Designing a nanobody against a CPXCG motif-containing cysteine-rich protein

The target is a CPXCG motif-containing cysteine-rich protein from the Bacteroidota/Chlorobiota group, or possibly one domain of it.

Target sequence: MNEREICRVCGYISDIPIWDDFGDAIIDEDCSCCGVQWGVQDTSLEEIRRRRSIWLENGGGWVWPAIEPEDWDPTEQLVNIPKKFR

Starting nanobody, numbered sequentially along the chain: QVQLQESGGGLVQAGGSLRLSCAAAGRDYSIIIMGWFRQAPGKEREFVGTMMVKVGKPYYADSVKGRFIISRDNAKNTVYLQMNSLKPEDTAVYYCAAWAQDIKTGELEYYWGQGTQVTVSS

Every structure and every effect on binding described here is a prediction from computation, not a measurement.

What does Asp102Ala do, at a position in the binder's CDR3 that has no lasting contact with the target? The swap is predicted to strengthen binding, and this design becomes the template, the one that new variants are built on and compared with. The alanine makes no lasting contact either, so the interface does not explain the gain. An effect on the loop's shape or charge is possible.

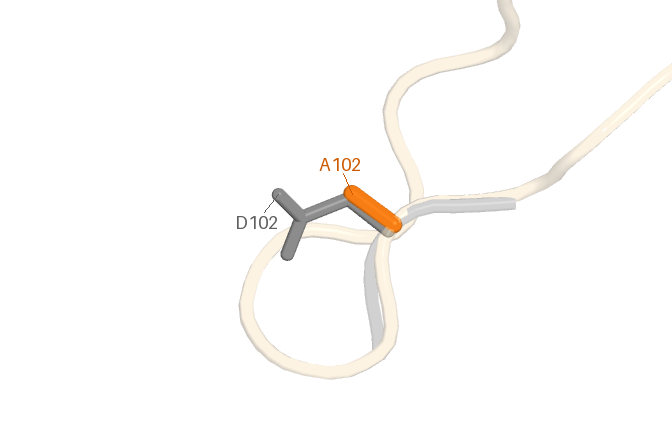
Asp102Ala, with no target residue near enough to draw; close-ups show the old side chain in gray, the new one in orange and target residues in blue. Only one of the repeated predictions is pictured each time, with dashes for its possible hydrogen bonds; the description keeps to bonds found in a majority of the models.

In CDR2, Met52 rests against the target's Gly60 and Pro74. How does Met52Phe fare? Predicted affinity rises, and Phe52 joins the template. The ring keeps both partners and adds the target's Leu56, Gly59 and Trp72, although the binder's Thr50 loses a hydrogen bond to target Thr75. Glycines leave their backbone accessible, and fuller engagement of this patch is the likely benefit.

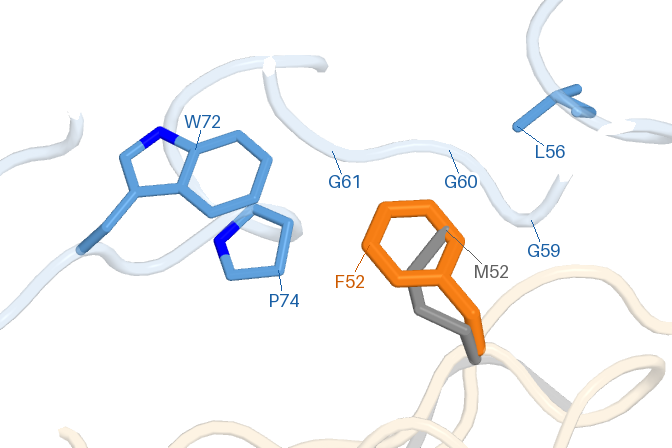
Met52Phe among the target's Leu56, Gly59, Gly60, Trp72 and Pro74.

What about Ile32Ala + Val55Thr, where the CDR1 isoleucine touches the target's Leu56 and the CDR2 valine its Gly59? Predicted affinity holds steady, and the template stays. Ala32 still reaches Leu56, while Thr55 keeps Gly59 and adds Asn58. The binder's Lys54 loses a salt bridge to target Glu57. Both swaps may be harmless, or their effects may cancel.

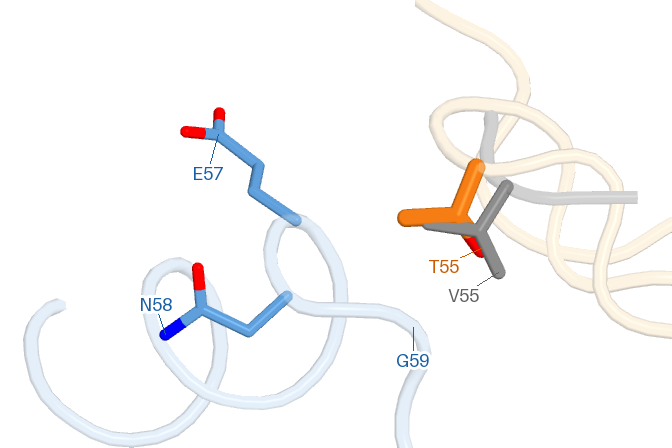
Val55Thr beside the target's Glu57, Asn58 and Gly59.

Thr50 in CDR2 lies against the target's Thr75, and Thr105 in CDR3 makes a backbone hydrogen bond to its Arg49. What follows from Thr50Ile + Thr105Ile? The result is a large predicted loss, and the pair is dropped. Ile50 touches Pro74 as well as Thr75, and Ile105 keeps the backbone bond. However, the binder's Ile33 parts from target Pro74 and Leu78, and its Phe52 from Trp72. Extra bulk at position 50 may displace these neighbors, but the blame cannot be assigned to either swap alone.

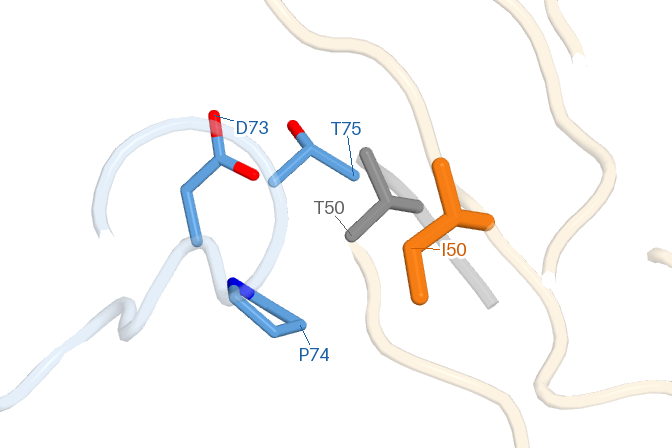
Thr50Ile near the target's Asp73, Pro74 and Thr75.

Glu107 in CDR3 lies along the target's Arg49 and Arg86. Does the length of this acid matter, as tested by Glu107Asp? The swap is predicted to weaken binding, so glutamate stays. Aspartate forms a salt bridge with Arg49 but no longer lies along either arginine. The longer side chain probably offers surface contact that an exposed charge pair does not repay.

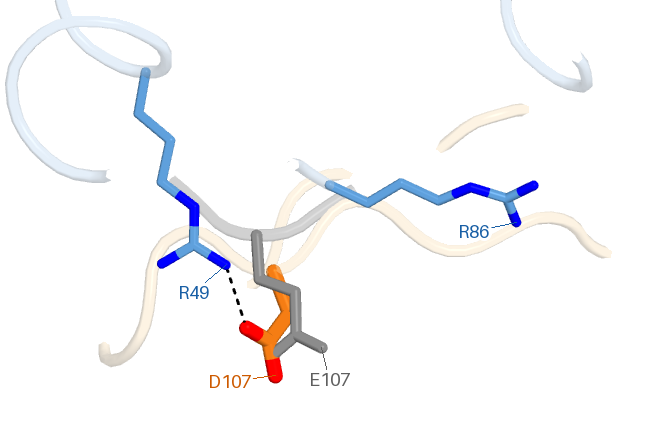
Glu107Asp with the target's Arg49 and Arg86.

Next door, Gly106 only grazes the target's Arg49 and Arg52. What does Gly106Leu bring? Predicted affinity is essentially unchanged, and the leucine is not kept. It settles against target Arg49 and Ser53, while the binder's Thr105 loses its backbone hydrogen bond to Arg49. One interaction seems to be traded for another.

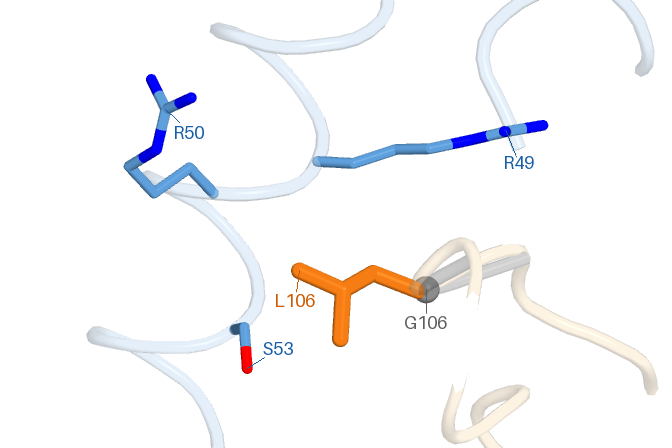
Gly106Leu near the target's Arg49, Arg50 and Ser53.

Ile32 touches the target's Leu56, and Tyr110 in CDR3 touches its Val79. Where does Ile32Ala + Tyr110Leu lead? It gives a predicted gain, and both swaps enter the template. Ala32 stays on Leu56, while Leu110 merely brushes Thr75 and Val79. Elsewhere the binder's Phe47 gains target Asp71, its Thr50 shifts from Thr75 to Pro74, and its Lys57 replaces Val55 against target Gly59. Smaller side chains may let the binder seat better, but neither swap is tested alone, so the credit belongs to the pair.

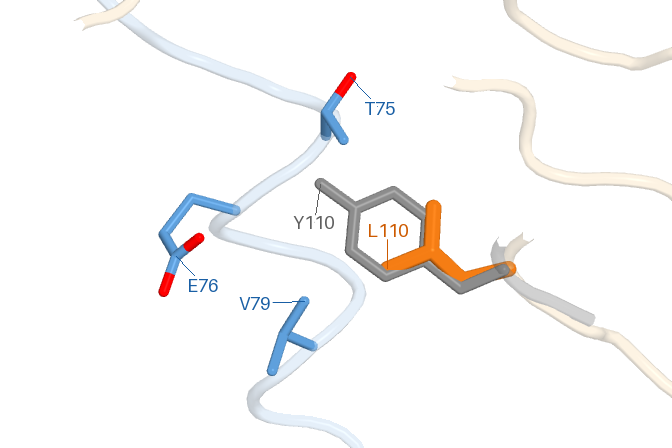
Tyr110Leu beside the target's Thr75, Glu76 and Val79.

Leu108 in CDR3 nestles among the target's Arg52, Leu78 and Arg86. How does this site respond to Leu108Ile? There is no appreciable predicted change, and the template keeps leucine. Isoleucine meets the same partners, which suggests that either branching pattern suits a surface formed by a leucine and the hydrocarbon stems of arginines.

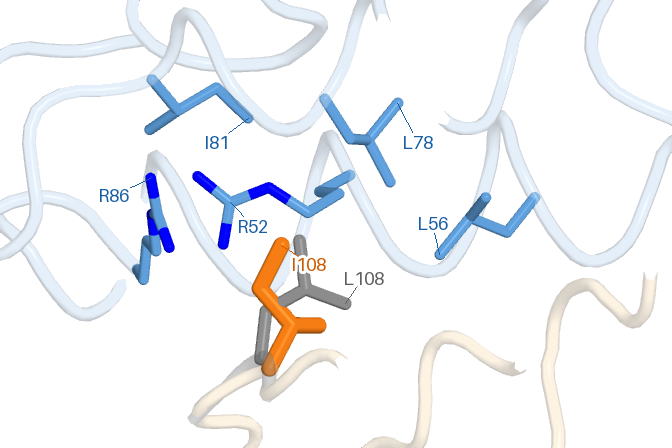
Leu108Ile among the target's Arg52, Leu78 and Arg86.

The binder's Tyr59, in CDR2, leans on the target's Trp72. What is the effect of Tyr59Leu? Predicted affinity stays level, so tyrosine remains. Leucine touches both Trp72 and Pro74, and the binder's Lys57 gains a hydrogen bond to the backbone of target Gly59. Nonpolar contact appears to be enough here, with or without a ring.

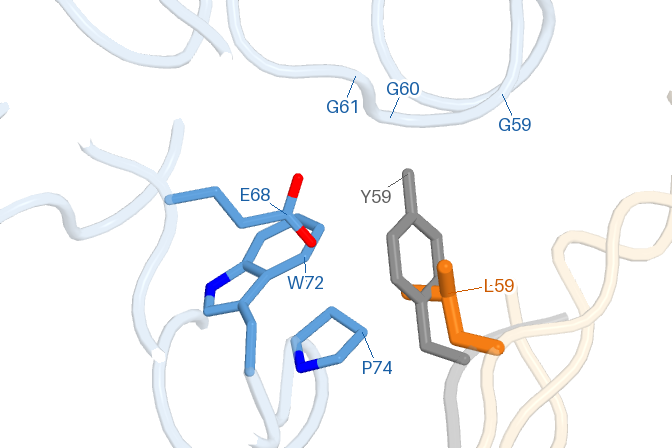
Tyr59Leu near the target's Gly59, Gly60, Trp72 and Pro74.

In the template, Ile33 of CDR1 contacts the target's Leu56. What happens with the polar swap Ile33Gln? It is predicted neither to strengthen nor to weaken binding, and is set aside. Glutamine instead meets target Pro74 and Thr75, hydrogen bonding to the latter. The binder's Phe47 loses Asp71 and Trp72, and its Phe52 also loses Trp72, so the new bond may simply offset those losses.

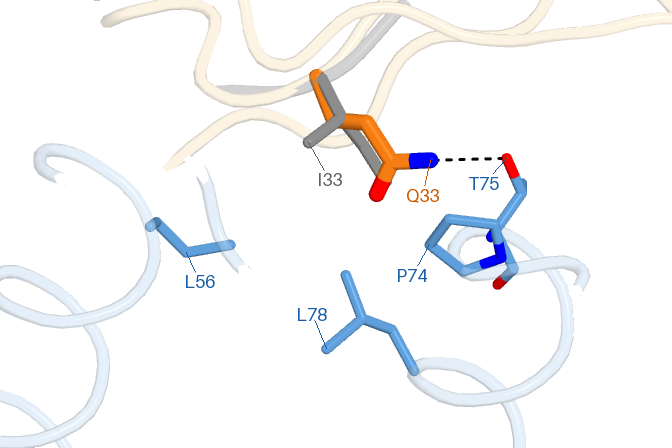
Ile33Gln among the target's Leu56, Pro74, Thr75 and Leu78.

And Ile33Trp, starting from the same isoleucine against target Leu56? Predicted affinity falls sharply, and isoleucine stays. Tryptophan reaches target Gly60 and Pro74, while the binder's framework residues Phe37 and Phe47 lose contacts along the target's Asp71 to Asp73. Glutamine sheds some of the same contacts without penalty, so these alone are not the explanation. More likely, the position accepts a flexible side chain but cannot comfortably house a broad, rigid one.

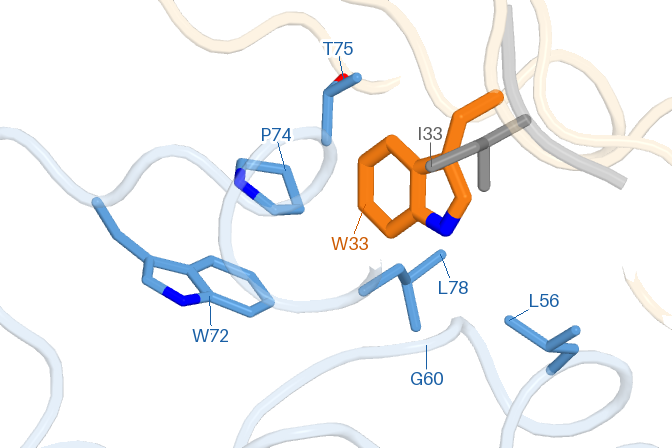
Ile33Trp with the target's Leu56, Gly60, Trp72 and Pro74.

Ala32 touches the target's Leu56, and Leu108 its Arg52, Leu78 and Arg86. What comes of Ala32Leu + Leu108Lys? The pair is predicted to destabilize the complex severely and is discarded. No reliable binding arrangement emerges, so there are no new contacts to read. A positive lysine between two arginines is the natural suspect, especially since position 32 has already accommodated a bulky isoleucine. Still, this round cannot separate the two swaps.

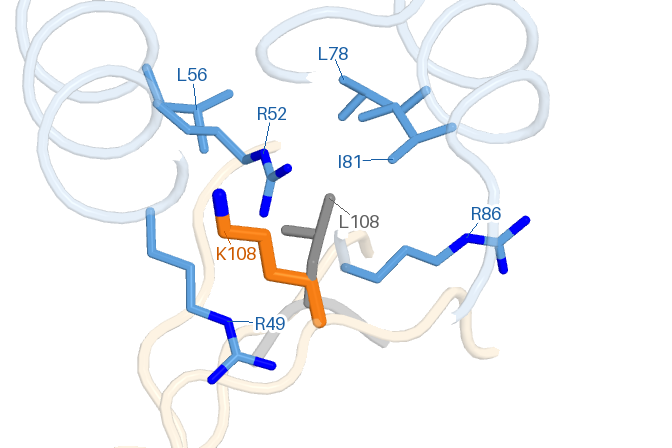
Leu108Lys laid onto the earlier design's pose, near the target's Arg52, Leu78 and Arg86.

Gly106 still makes only glancing contact with the target's Arg49 and Arg52. How does Gly106Leu behave now that the template carries Ala32 and Leu110? Once again predicted affinity hardly moves, and glycine is retained. Leucine meets target Arg49 and Ser53 as before, and the binder's Thr105 again gives up its backbone bond. Seeing the same exchange in two templates supports the idea of an even trade.

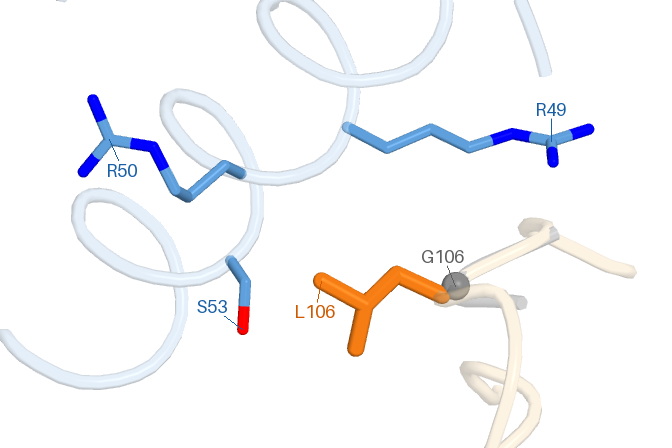
Gly106Leu in the updated template, near the target's Arg49, Arg50 and Ser53.

Lys54 in CDR2 sits against the target's Glu57. What does Lys54Leu, which removes the positive charge, do? Predicted binding is much the same, and the template is unchanged. Leucine touches Glu57 too, and no other contact shifts. The lysine makes no salt bridge in this template, so its charge probably contributes little.

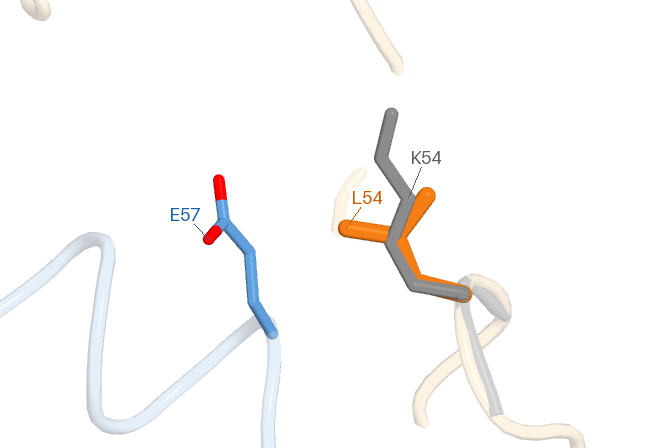
Lys54Leu beside the target's Glu57.

Phe52 spans the target's Leu56, Gly59, Gly60, Trp72 and Pro74. What would you expect from Phe52Thr? Predicted affinity is comparable, and phenylalanine keeps its place. Threonine touches only Gly59, but it hydrogen bonds to that residue's backbone, and the binder's Tyr59 adds bonds to the backbones of target Gly59 and Gly60. The patch can apparently be served in two ways, by broad nonpolar cover or by hydrogen bonds.

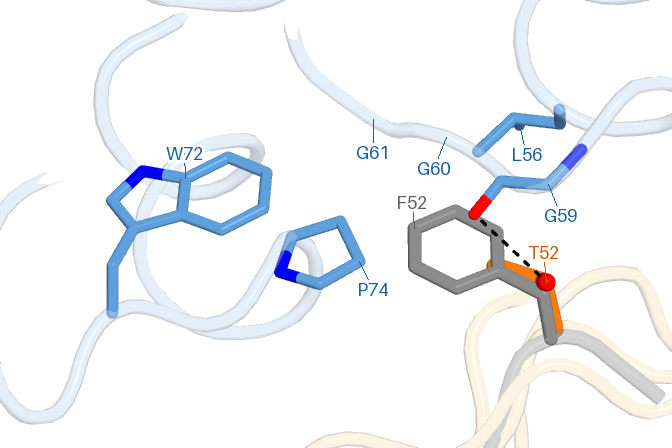
Phe52Thr with the target's Leu56, Gly59, Gly60, Trp72 and Pro74.

Trp99 in CDR3 hydrogen bonds to the backbone of target Thr75 and covers Thr75, Leu78, Val79 and Arg86. How does Trp99Tyr compare? Predicted affinity is lower, so tryptophan stays. Tyrosine bonds to the backbones of both Thr75 and Val79, yet its ring covers only Thr75 and Leu78. On this largely nonpolar surface, the wider ring seems to be worth more than an added hydrogen bond.

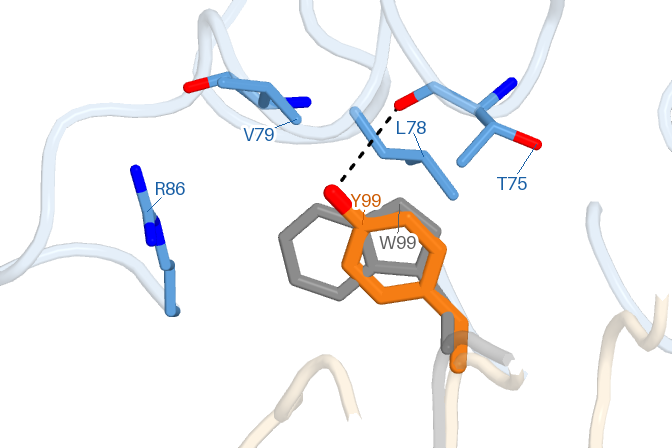
Trp99Tyr against the target's Thr75, Leu78, Val79 and Arg86.

Returning to Ile33 and its contact with target Leu56, what does Ile33Pro do? It brings a predicted loss and is not adopted. Proline touches target Leu78 instead, and the binder's Gln101 also lets go of Leu56. Proline restricts the backbone and lacks an amide hydrogen, so it may distort this end of CDR1. Taken with glutamine and tryptophan, it suggests a position that prefers a medium-sized side chain without a ring.

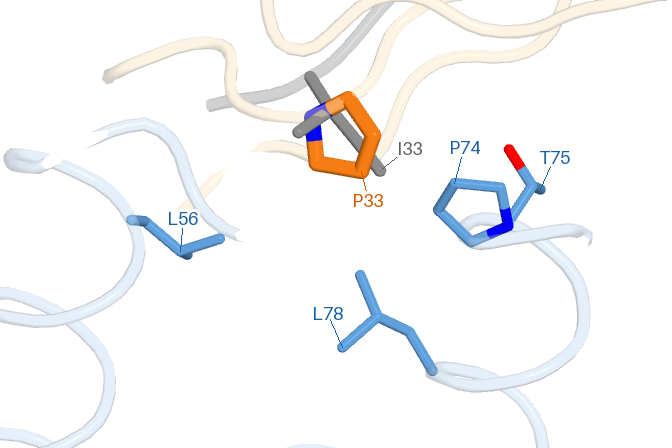
Ile33Pro near the target's Leu56, Pro74, Thr75 and Leu78.

The best design overall is therefore the template carrying Ile32Ala + Met52Phe + Asp102Ala + Tyr110Leu. Its predicted affinity is far higher than that of the starting nanobody, and its interface is modelled with confidence.

Final sequence: QVQLQESGGGLVQAGGSLRLSCAAAGRDYSIAIMGWFRQAPGKEREFVGTMFVKVGKPYYADSVKGRFIISRDNAKNTVYLQMNSLKPEDTAVYYCAAWAQAIKTGELELYWGQGTQVTVSS

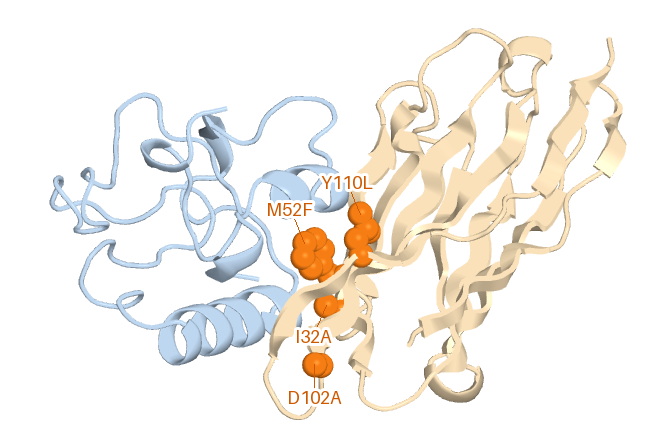
The whole final complex, with the target in pale blue, the binder in pale orange and the side chains that differ from the start as orange spheres.

So what does this target want from a binder? In CDR3, the predictions favor tryptophan at 99 over the target's Thr75, Leu78 and Val79, leucine or isoleucine at 108 between its Arg52 and Arg86, and glutamate at 107 along its Arg49. In CDR2, they favor phenylalanine or a hydrogen-bonding threonine at 52 facing the target's Gly59, and tyrosine or leucine at 59 against its Trp72. Position 33 does equally well with isoleucine or glutamine. The binder's Phe37, Phe47 and Asp62 meet the target between Asp71 and Thr75, and its Gln101 bonds to Ser53, though none of these is varied.

The predictions also favor alanine at 102, and alanine at 32 together with leucine at 110, while leucine at 54 or 106 makes little difference. They argue against tryptophan or proline at 33, tyrosine at 99, aspartate at 107, and the pairs Thr50Ile + Thr105Ile and Ala32Leu + Leu108Lys. A new hydrogen bond or salt bridge is no guarantee of a predicted gain on this target when it costs close surface contact.